An exposed β-strand edge next to a helix poses an awkward chemical problem: a binder has to satisfy backbone hydrogen bonds while fitting its side chains to a surface that mixes greasy and charged groups. That was the site here, on a GNAT family acetyltransferase from Bacillota, and the binder was an 87-residue miniprotein. All the structures and binding effects below were computed, and none was measured in a lab.

Target: MGTVSLLKIDESTFELAKLAVTEKYQGLKIGRQLMEKCLAVAKEQQVKKIILYTNHRLNAALILYRKFGFQEIPMKQNKYLEADIQMELSF

Starting binder: DENVSYMYFIFNVDEDTTIEEIIEALREAWREAVRSKAKYVVFEVSDGNASIRVFENVDDVDEDTPLSPEEEEKFRRALRRFLERRR

Predicted structure:
């Protein structure tokens, strides 16, 4: 089972959080399906961008985010203790 | 940063996913939604082809309030129907 959460933090922005795939389901297919659902929800809710916080050591997640067009942006503050990268996808 | 009006939790499942796994994820998601002081939460279970959505109002719910057993059982029944249809 794979899981993800979206937080509507203002009228135009979702934060993508808690992307988790169980070890036996760490295939690209499940991660891709979750991202496609996130984009569908974002369009349904008429948000203009999705942001996320991640870590440079999470290579599989970074590959997935870049594949969907997320780009790294400067992190203005450390919202999460373990996060050192902030990324953004704009529509 | 503290005002989250909606939270969406998406659970992607396959043939090997049990109802118990989904319910445990639901309990964790509910706990997080309440702690985040969300106004509304959406739980979506999807197998890639079809999905079910459950909407809950969490406005003014105390942060330590668990998902009620009655609401959990209602979700279990919906999950059983959903998973049986896909087999």
């Amino acid at each position: 089972m794979g899981t993800v959460s979206l937080l509507k933090i203002d009228e135009s922005t979702f934060e993508l959080a808690k992307l988790a795939v169980t070890e036996k389901y760490q295939g690209l297919k499940i991660g891709r399906q979750l991202m496609e659902k996130c984009l569908a929800v974002a369009k349904e809710q008429q948000v203009k961008k999705i942001i996320l916080y991640t870590n440079h050591r999470l290579n599989a997640a970074l590959i997935l985010y870049r594949k969907f067009g997320f780009q790294e942006i400067p992190m203005k503050q450390n919202k999460y203790l373990e996060a050192d990268i902030q990324m953004e996808l704009s529509f | 940063d503290e005002n989250v009006s909606y939270m969406y939790f998406i659970f992607n499942v396959d043939e090997d996913t049990t109802i118990e796994e989904i319910i445990e994820a639901l309990r964790e998601a509910w706990r997080e939604a309440v702690r985040s002081k969300a106004k509304y939460v959406v739980f979506e279970v999807s197998d890639g082809n079809a999905s079910i959505r459950v909407f809950e109002n969490v406005d003014d719910v105390d942060e330590d309030t668990p998902l009620s057993p009655e609401e959990e059982e209602k979700f279990r029944r919906a999950l059983r129907r959903f998973l049986e249809r896909r087999r």

At the start, the binder's first strand ran antiparallel to the target's edge strand, with binder Y6, Y8, I10 and N12 making backbone hydrogen bonds to target K8, L6, V4 and G2, respectively. Side chains from the binder's sheet also reached the target helix that carries Q33, L34, K37 and V41. Each trial edited the running best, and all edits refer to binder positions.

Trial 1 was S46F, on the binder's second strand, where the serine only grazed target K37. Predicted affinity went sharply up, and this became the running best. The phenylalanine lay against target Q33, L34 and K37, and binder Y8 picked up contact with target L6. The ring probably helped by covering the leucine and the nonpolar stems of its neighbors, which serine was too short to do.

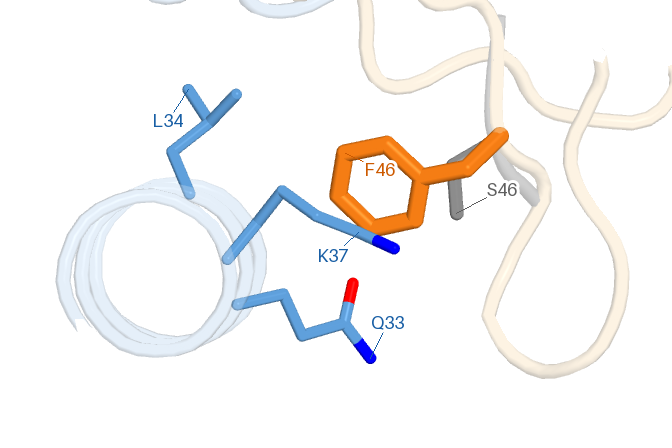
S46F beside target Q33, L34 and K37, with the old side chain in gray, the new one in orange and target residues in blue. Dashes in these pictures mark polar contacts in a single prediction; a bond that most other predictions lack is treated as absent in the text.

Trial 2 made the loop edit T17D, replacing a threonine that rested on target M1. The computed effect was neutral for binding, so the edit was dropped. Aspartate touched M1 too, suggesting that this peripheral contact was not very selective.

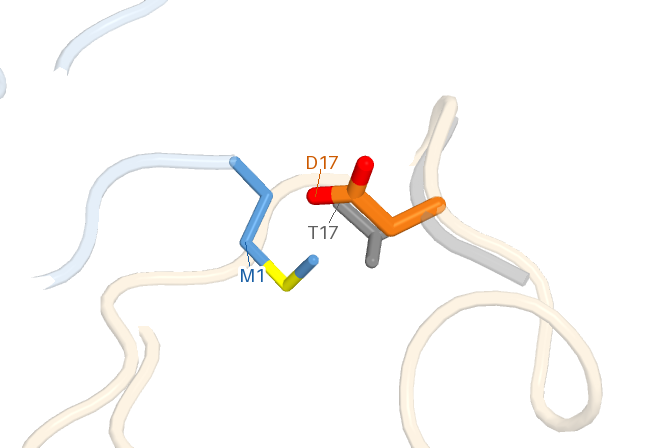
T17D with target M1.

Trial 3 combined I10A, V13Y and R53N. The isoleucine had packed against target V4 and K37, the valine had touched target M1, and the arginine had formed a salt bridge with target E44. With these edits, the binder was predicted to grip the target much worse. A10 kept only the backbone hydrogen bond, Y13 and N53 found no lasting partners, and binder Y8 lost target F14 and Q45. Lost packing and a lost charge pair were both plausible causes, and this trial could not separate them.

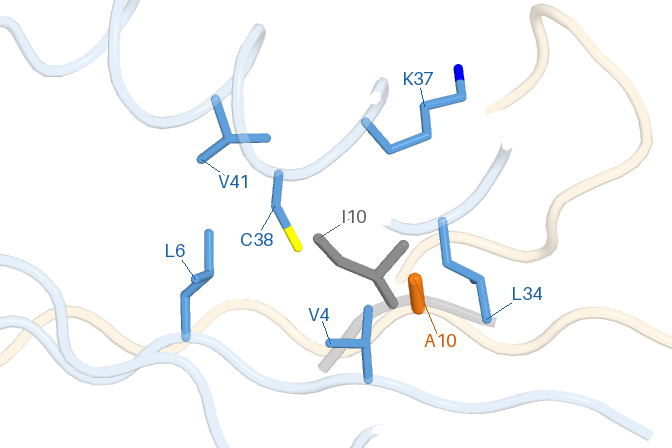
I10A among target V4, L6, L34, K37, C38 and V41.

Trial 4 was M7L, at a first-strand methionine lying against target L7. Modelled affinity fell steeply, and methionine stayed. The leucine still touched target L7, but binder V13 lost target M1 and binder F46 lost target L34. The local contacts did not explain so large a drop, though a branched side chain may have seated the strand differently from flexible methionine.

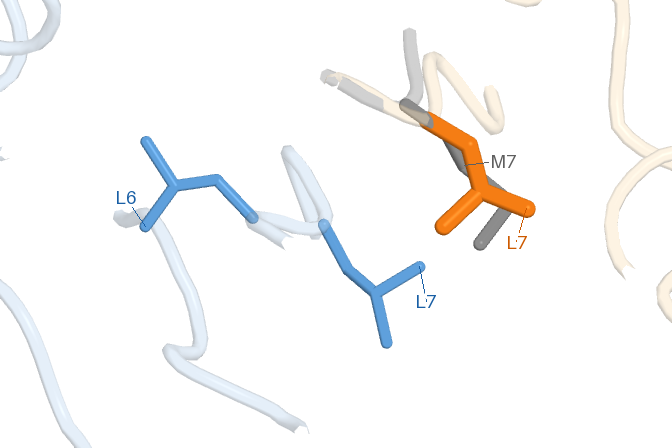
M7L next to target L6 and L7.

Trial 5 brought together Y8W, I10V and T17V. The tyrosine had packed against target L6, F14, V41 and Q45 and hydrogen-bonded to Q45, the isoleucine had contacted target V4 and K37, and the threonine had met target M1. The predicted effect was strongly unfavorable for binding, and the set was discarded. The strand pairing slipped by two residues: W8 now paired with target V4 instead of L6, V10 paired with target G2 instead of V4, and V17 had no steady contact. The bulky tryptophan may not have fitted the tyrosine's site, but no edit was tested alone.

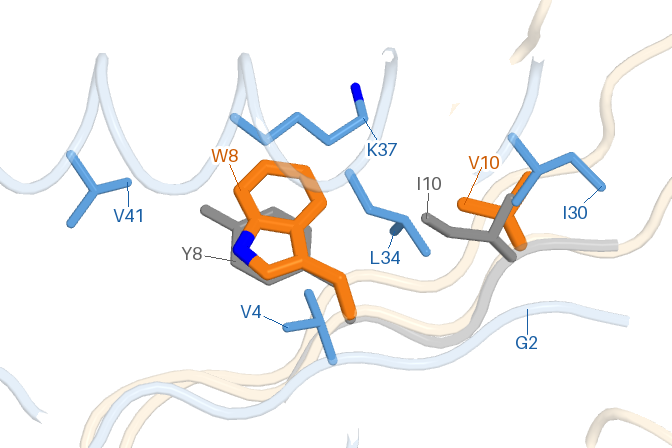
Y8W and I10V, with the old binder laid onto the new pose, near target G2, V4, I30, L34, K37 and V41.

Trial 6 made I10L, D14I and E44K. Binder I10 had sat against target V4 and K37, binder D14 had brushed target Y25, and binder E44 had formed a salt bridge with target K37. This version was expected to hold the target far less well and was not kept. L10 preserved the isoleucine's contacts, I14 just reached target I30, and K44 only skimmed target V41 and E44. The bridge to K37 was gone, as was the one between binder R53 and target E44. That made the charge reversal the likeliest culprit, although it was not isolated.

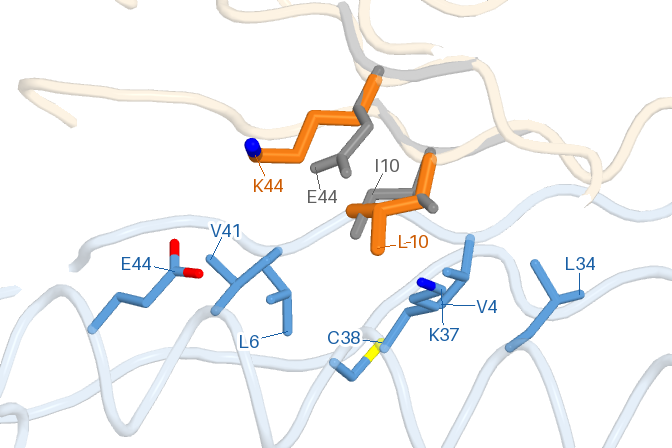
I10L and E44K with target V4, L34, K37, V41 and E44.

Trial 7 tested N12A, D14T and I22V. The asparagine had paired with target G2, touched target I30 and L34, and hydrogen-bonded to target Q33, while the aspartate and isoleucine had only glancing contacts with target Y25 and M1, respectively. Predicted affinity rose, and all three edits entered the running best. A12 kept the backbone pairing and nestled against target G2 and L34, T14 packed against target I30, and V22 remained marginal. Binder V13 lost target M1. Less polar side chains may have suited this greasy end of the helix well enough to outweigh the lost bond to Q33, but the credit belonged to the set.

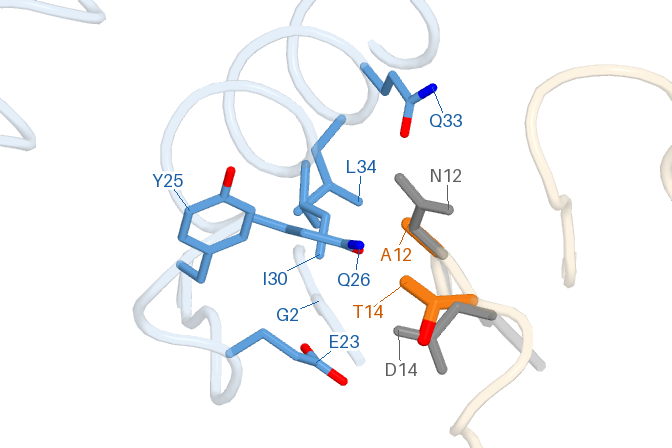
N12A and D14T near target G2, Y25, I30, Q33 and L34.

Trial 8 tried I10L alone, where isoleucine packed against target V4 and K37. The modelled effect on binding was neutral, so isoleucine stayed. Leucine kept those contacts and added target C38 and V41, while binder V13 regained target M1. Touching more residues did not mean better predicted binding. The result also pointed suspicion in trial 6 toward the other edits.

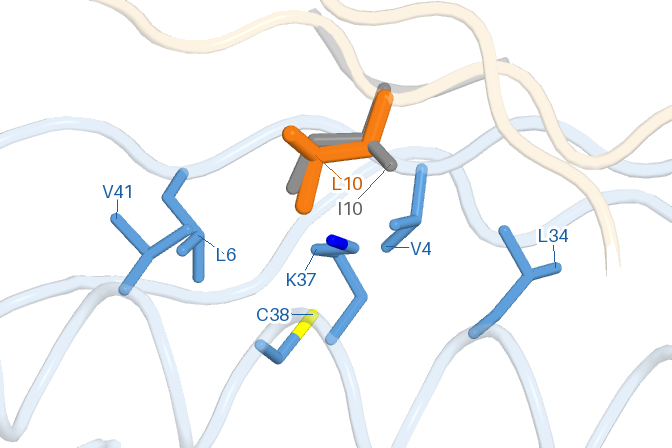
I10L alongside target V4, L6, L34, K37, C38 and V41.

Trial 9 combined F9P, T14D and F46V. Binder F9 had lain against target S5, T14 against target I30, and F46 against target Q33, L34 and K37. With these edits, the predicted grip was far weaker, and they were rejected. No reliable bound arrangement emerged, so there were no new contacts to interpret. Proline lacks a backbone NH and tends to distort strands, making F9P a reasonable suspect, though the other edits could have contributed.

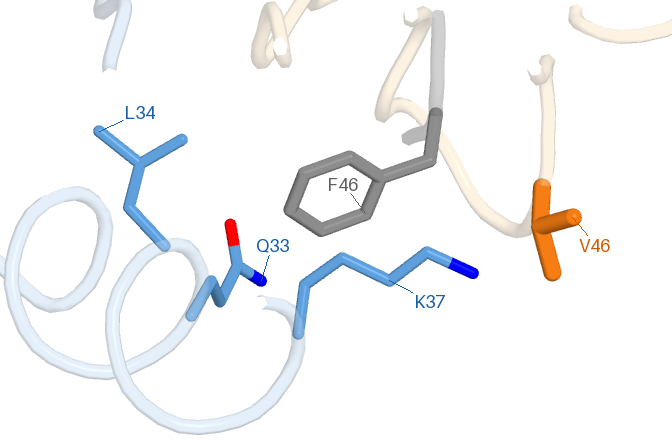
F46V with target Q33, L34 and K37.

Trial 10 made V4D, A12V and R53K. Binder V4 had grazed target K8, A12 had fitted against target G2 and L34, and R53 had paired with target E44. Computed affinity went down, leaving the running best unchanged. D4 still hardly touched K8, and K53 kept the salt bridge. V12 reached target I30, Q33 and L34, while binder F46 lost Q33 and L34. The valine may have crowded the ring off its patch, although the accompanying edits left that uncertain.

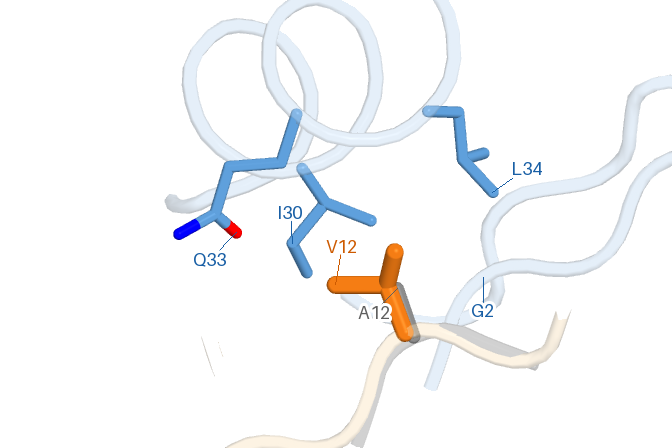
A12V beside target G2, I30, Q33 and L34.

Trial 11 introduced Y6E, S36R and G48E. The tyrosine had paired with and packed against target K8, the serine had no steady contact, and the glycine had just brushed target Q33. The predicted effect was favorable for binding, and all three were carried forward. E6 kept the contacts with target K8 and added a salt bridge, E48 bridged to target K29, and R36 lightly touched target L7 and Y80. Binder T14 and E32 lost their packing against target I30 and K18, respectively. Pairing glutamates with exposed lysines was a plausible source of the gain, but neither was tested separately.

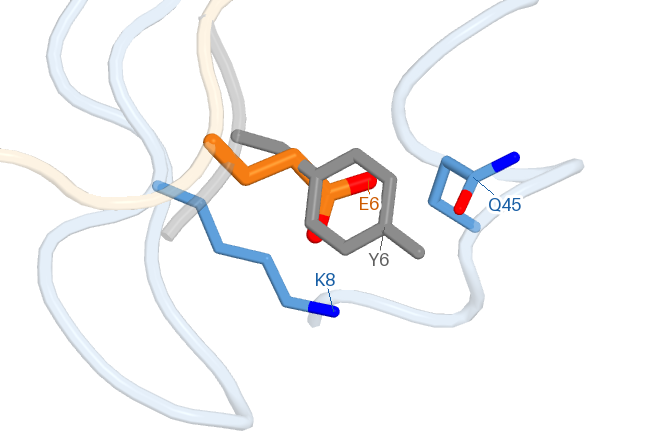
Y6E near target K8 and Q45.

Trial 12 was E6Q, F46T and E48K, replacing the glutamates that bridged to target K8 and K29 and the ring that covered target Q33, L34 and K37. With these edits, the binder was predicted to grip about as well as before, and the running best stood. Q6 still paired and packed with K8, but those salt bridges vanished, and T46 and K48 barely reached the target. New packing of binder I10 against target L34 and C38, and of binder T14 against target I30, may have compensated. The contacts did not fully explain this tolerance, but neither the ring nor those bridges appeared indispensable.

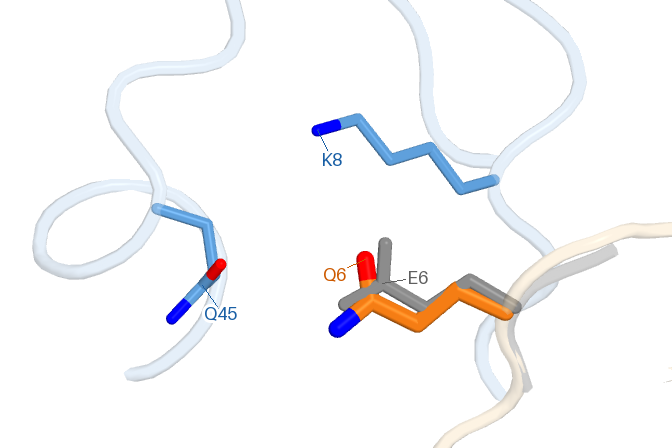
E6Q near target K8 and Q45.

Trial 13 returned to I10L, with the isoleucine now touching target V4, L6 and K37. Predicted affinity stayed flat, and the edit was not adopted. Leucine again added target C38 and V41, and binder T14 regained target I30. The two isomers seemed to fill this space comparably well.

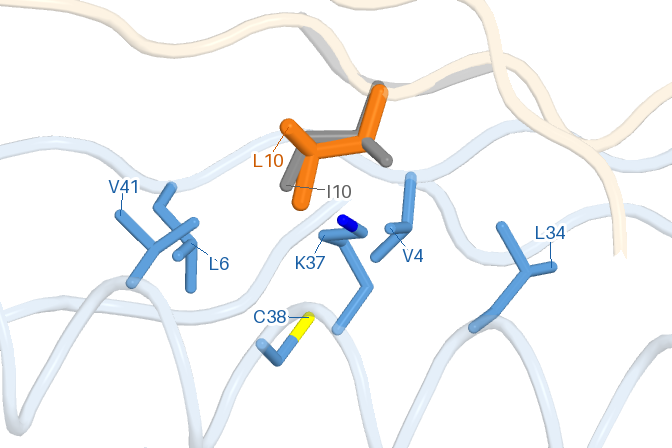
I10L among target V4, L6, K37, C38 and V41.

Trial 14 joined I10L to S5E and W30Y. The isoleucine had the same contacts as before, while the loop serine and helix tryptophan had no steady ones. The computed effect was neutral for binding, and nothing was carried forward. L10 repeated its wider packing, and neither E5 nor Y30 engaged the target, which probably explained why they added little.

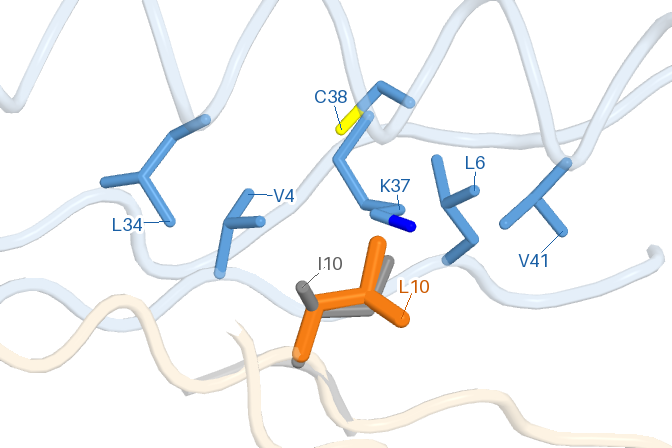
I10L with target V4, L6, L34, K37, C38 and V41.

Trial 15 made E6Y, T14D and F46S. Binder E6 had bridged to target K8, T14 had skimmed target E23 and I30, and F46 had covered target Q33, L34 and K37. This binder was predicted to grip worse and was set aside. Y6 kept the backbone pairing without the bridge, D14 had no lasting contact, and S46 only grazed K37. Binder E44 also stopped packing against K37. The decline was consistent with undoing trial 1, but given the tolerance of threonine in trial 12, losing the ring may not have been the whole cause.

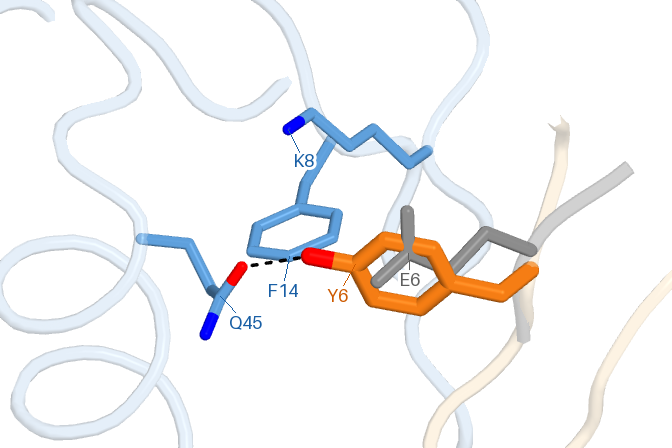
E6Y with target K8, F14 and Q45.

Trial 16 combined V13P, E32D and F46D. The valine had touched target M1, the glutamate had bridged to target K18, and the phenylalanine had lain across target Q33, L34 and K37. Modelled affinity dropped, and the edits were not kept. P13 hardly touched M1, while D32 preserved its bridge. D46 hydrogen-bonded to Q33 and touched K37 but left L34, and binder R53 ended up near the like charge of target K37. A carboxylate beside a greasy patch, a proline in the strand or that repulsion could each have contributed.

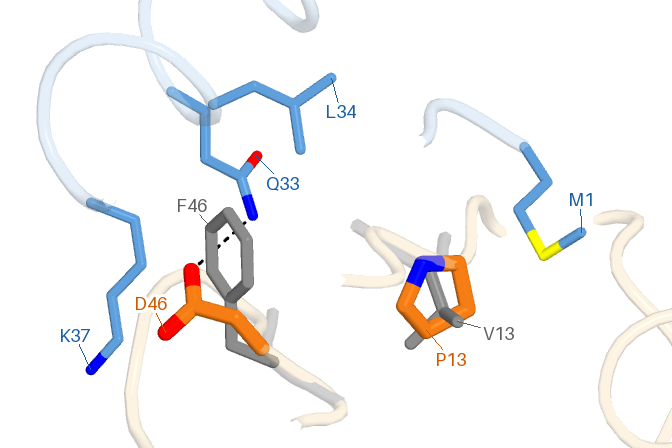
F46D and V13P near target M1, Q33, L34 and K37.

The best design overall was the one from trial 11, carrying Y6E, N12A, D14T, I22V, S36R, S46F and G48E. It was predicted to bind far better than the start, with a confidently modelled interface, although binder R35 sat close to the like-charged target K18.

Final binder: DENVSEMYFIFAVTEDTTIEEVIEALREAWREAVRRKAKYVVFEVFDENASIRVFENVDDVDEDTPLSPEEEEKFRRALRRFLERRR

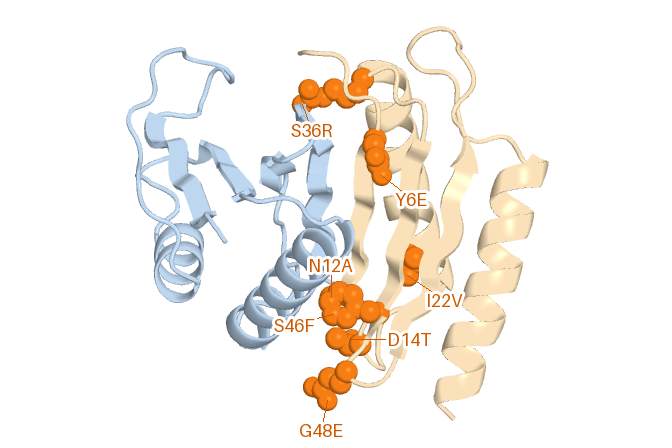
The whole final complex, with the target in pale blue, the binder in pale orange and side chains that differ from the start as orange spheres.

For this target, the predictions favored an intact strand pairing binder positions 6, 8, 10 and 12 with target K8, L6, V4 and G2. Along that strand they favored methionine at 7, tyrosine at 8 against target F14, V41 and Q45, isoleucine or leucine at 10, and a small residue such as alanine at 12. Phenylalanine at binder position 46, over target Q33, L34 and K37, gave the only gain traced to a single edit, though threonine was tolerated in one combination. Around this core, the best design placed binder E44 against target K37 and binder R53 against target E44, with seemingly more dispensable glutamates at 6 and 48 facing target K8 and K29.

The clearest edit to avoid was leucine at binder position 7. On weaker evidence from combined edits, the predictions also disfavored prolines in the pairing strand, tryptophan at 8, shrinking 10, valine at 12, a positive charge at 44 and aspartate at 46.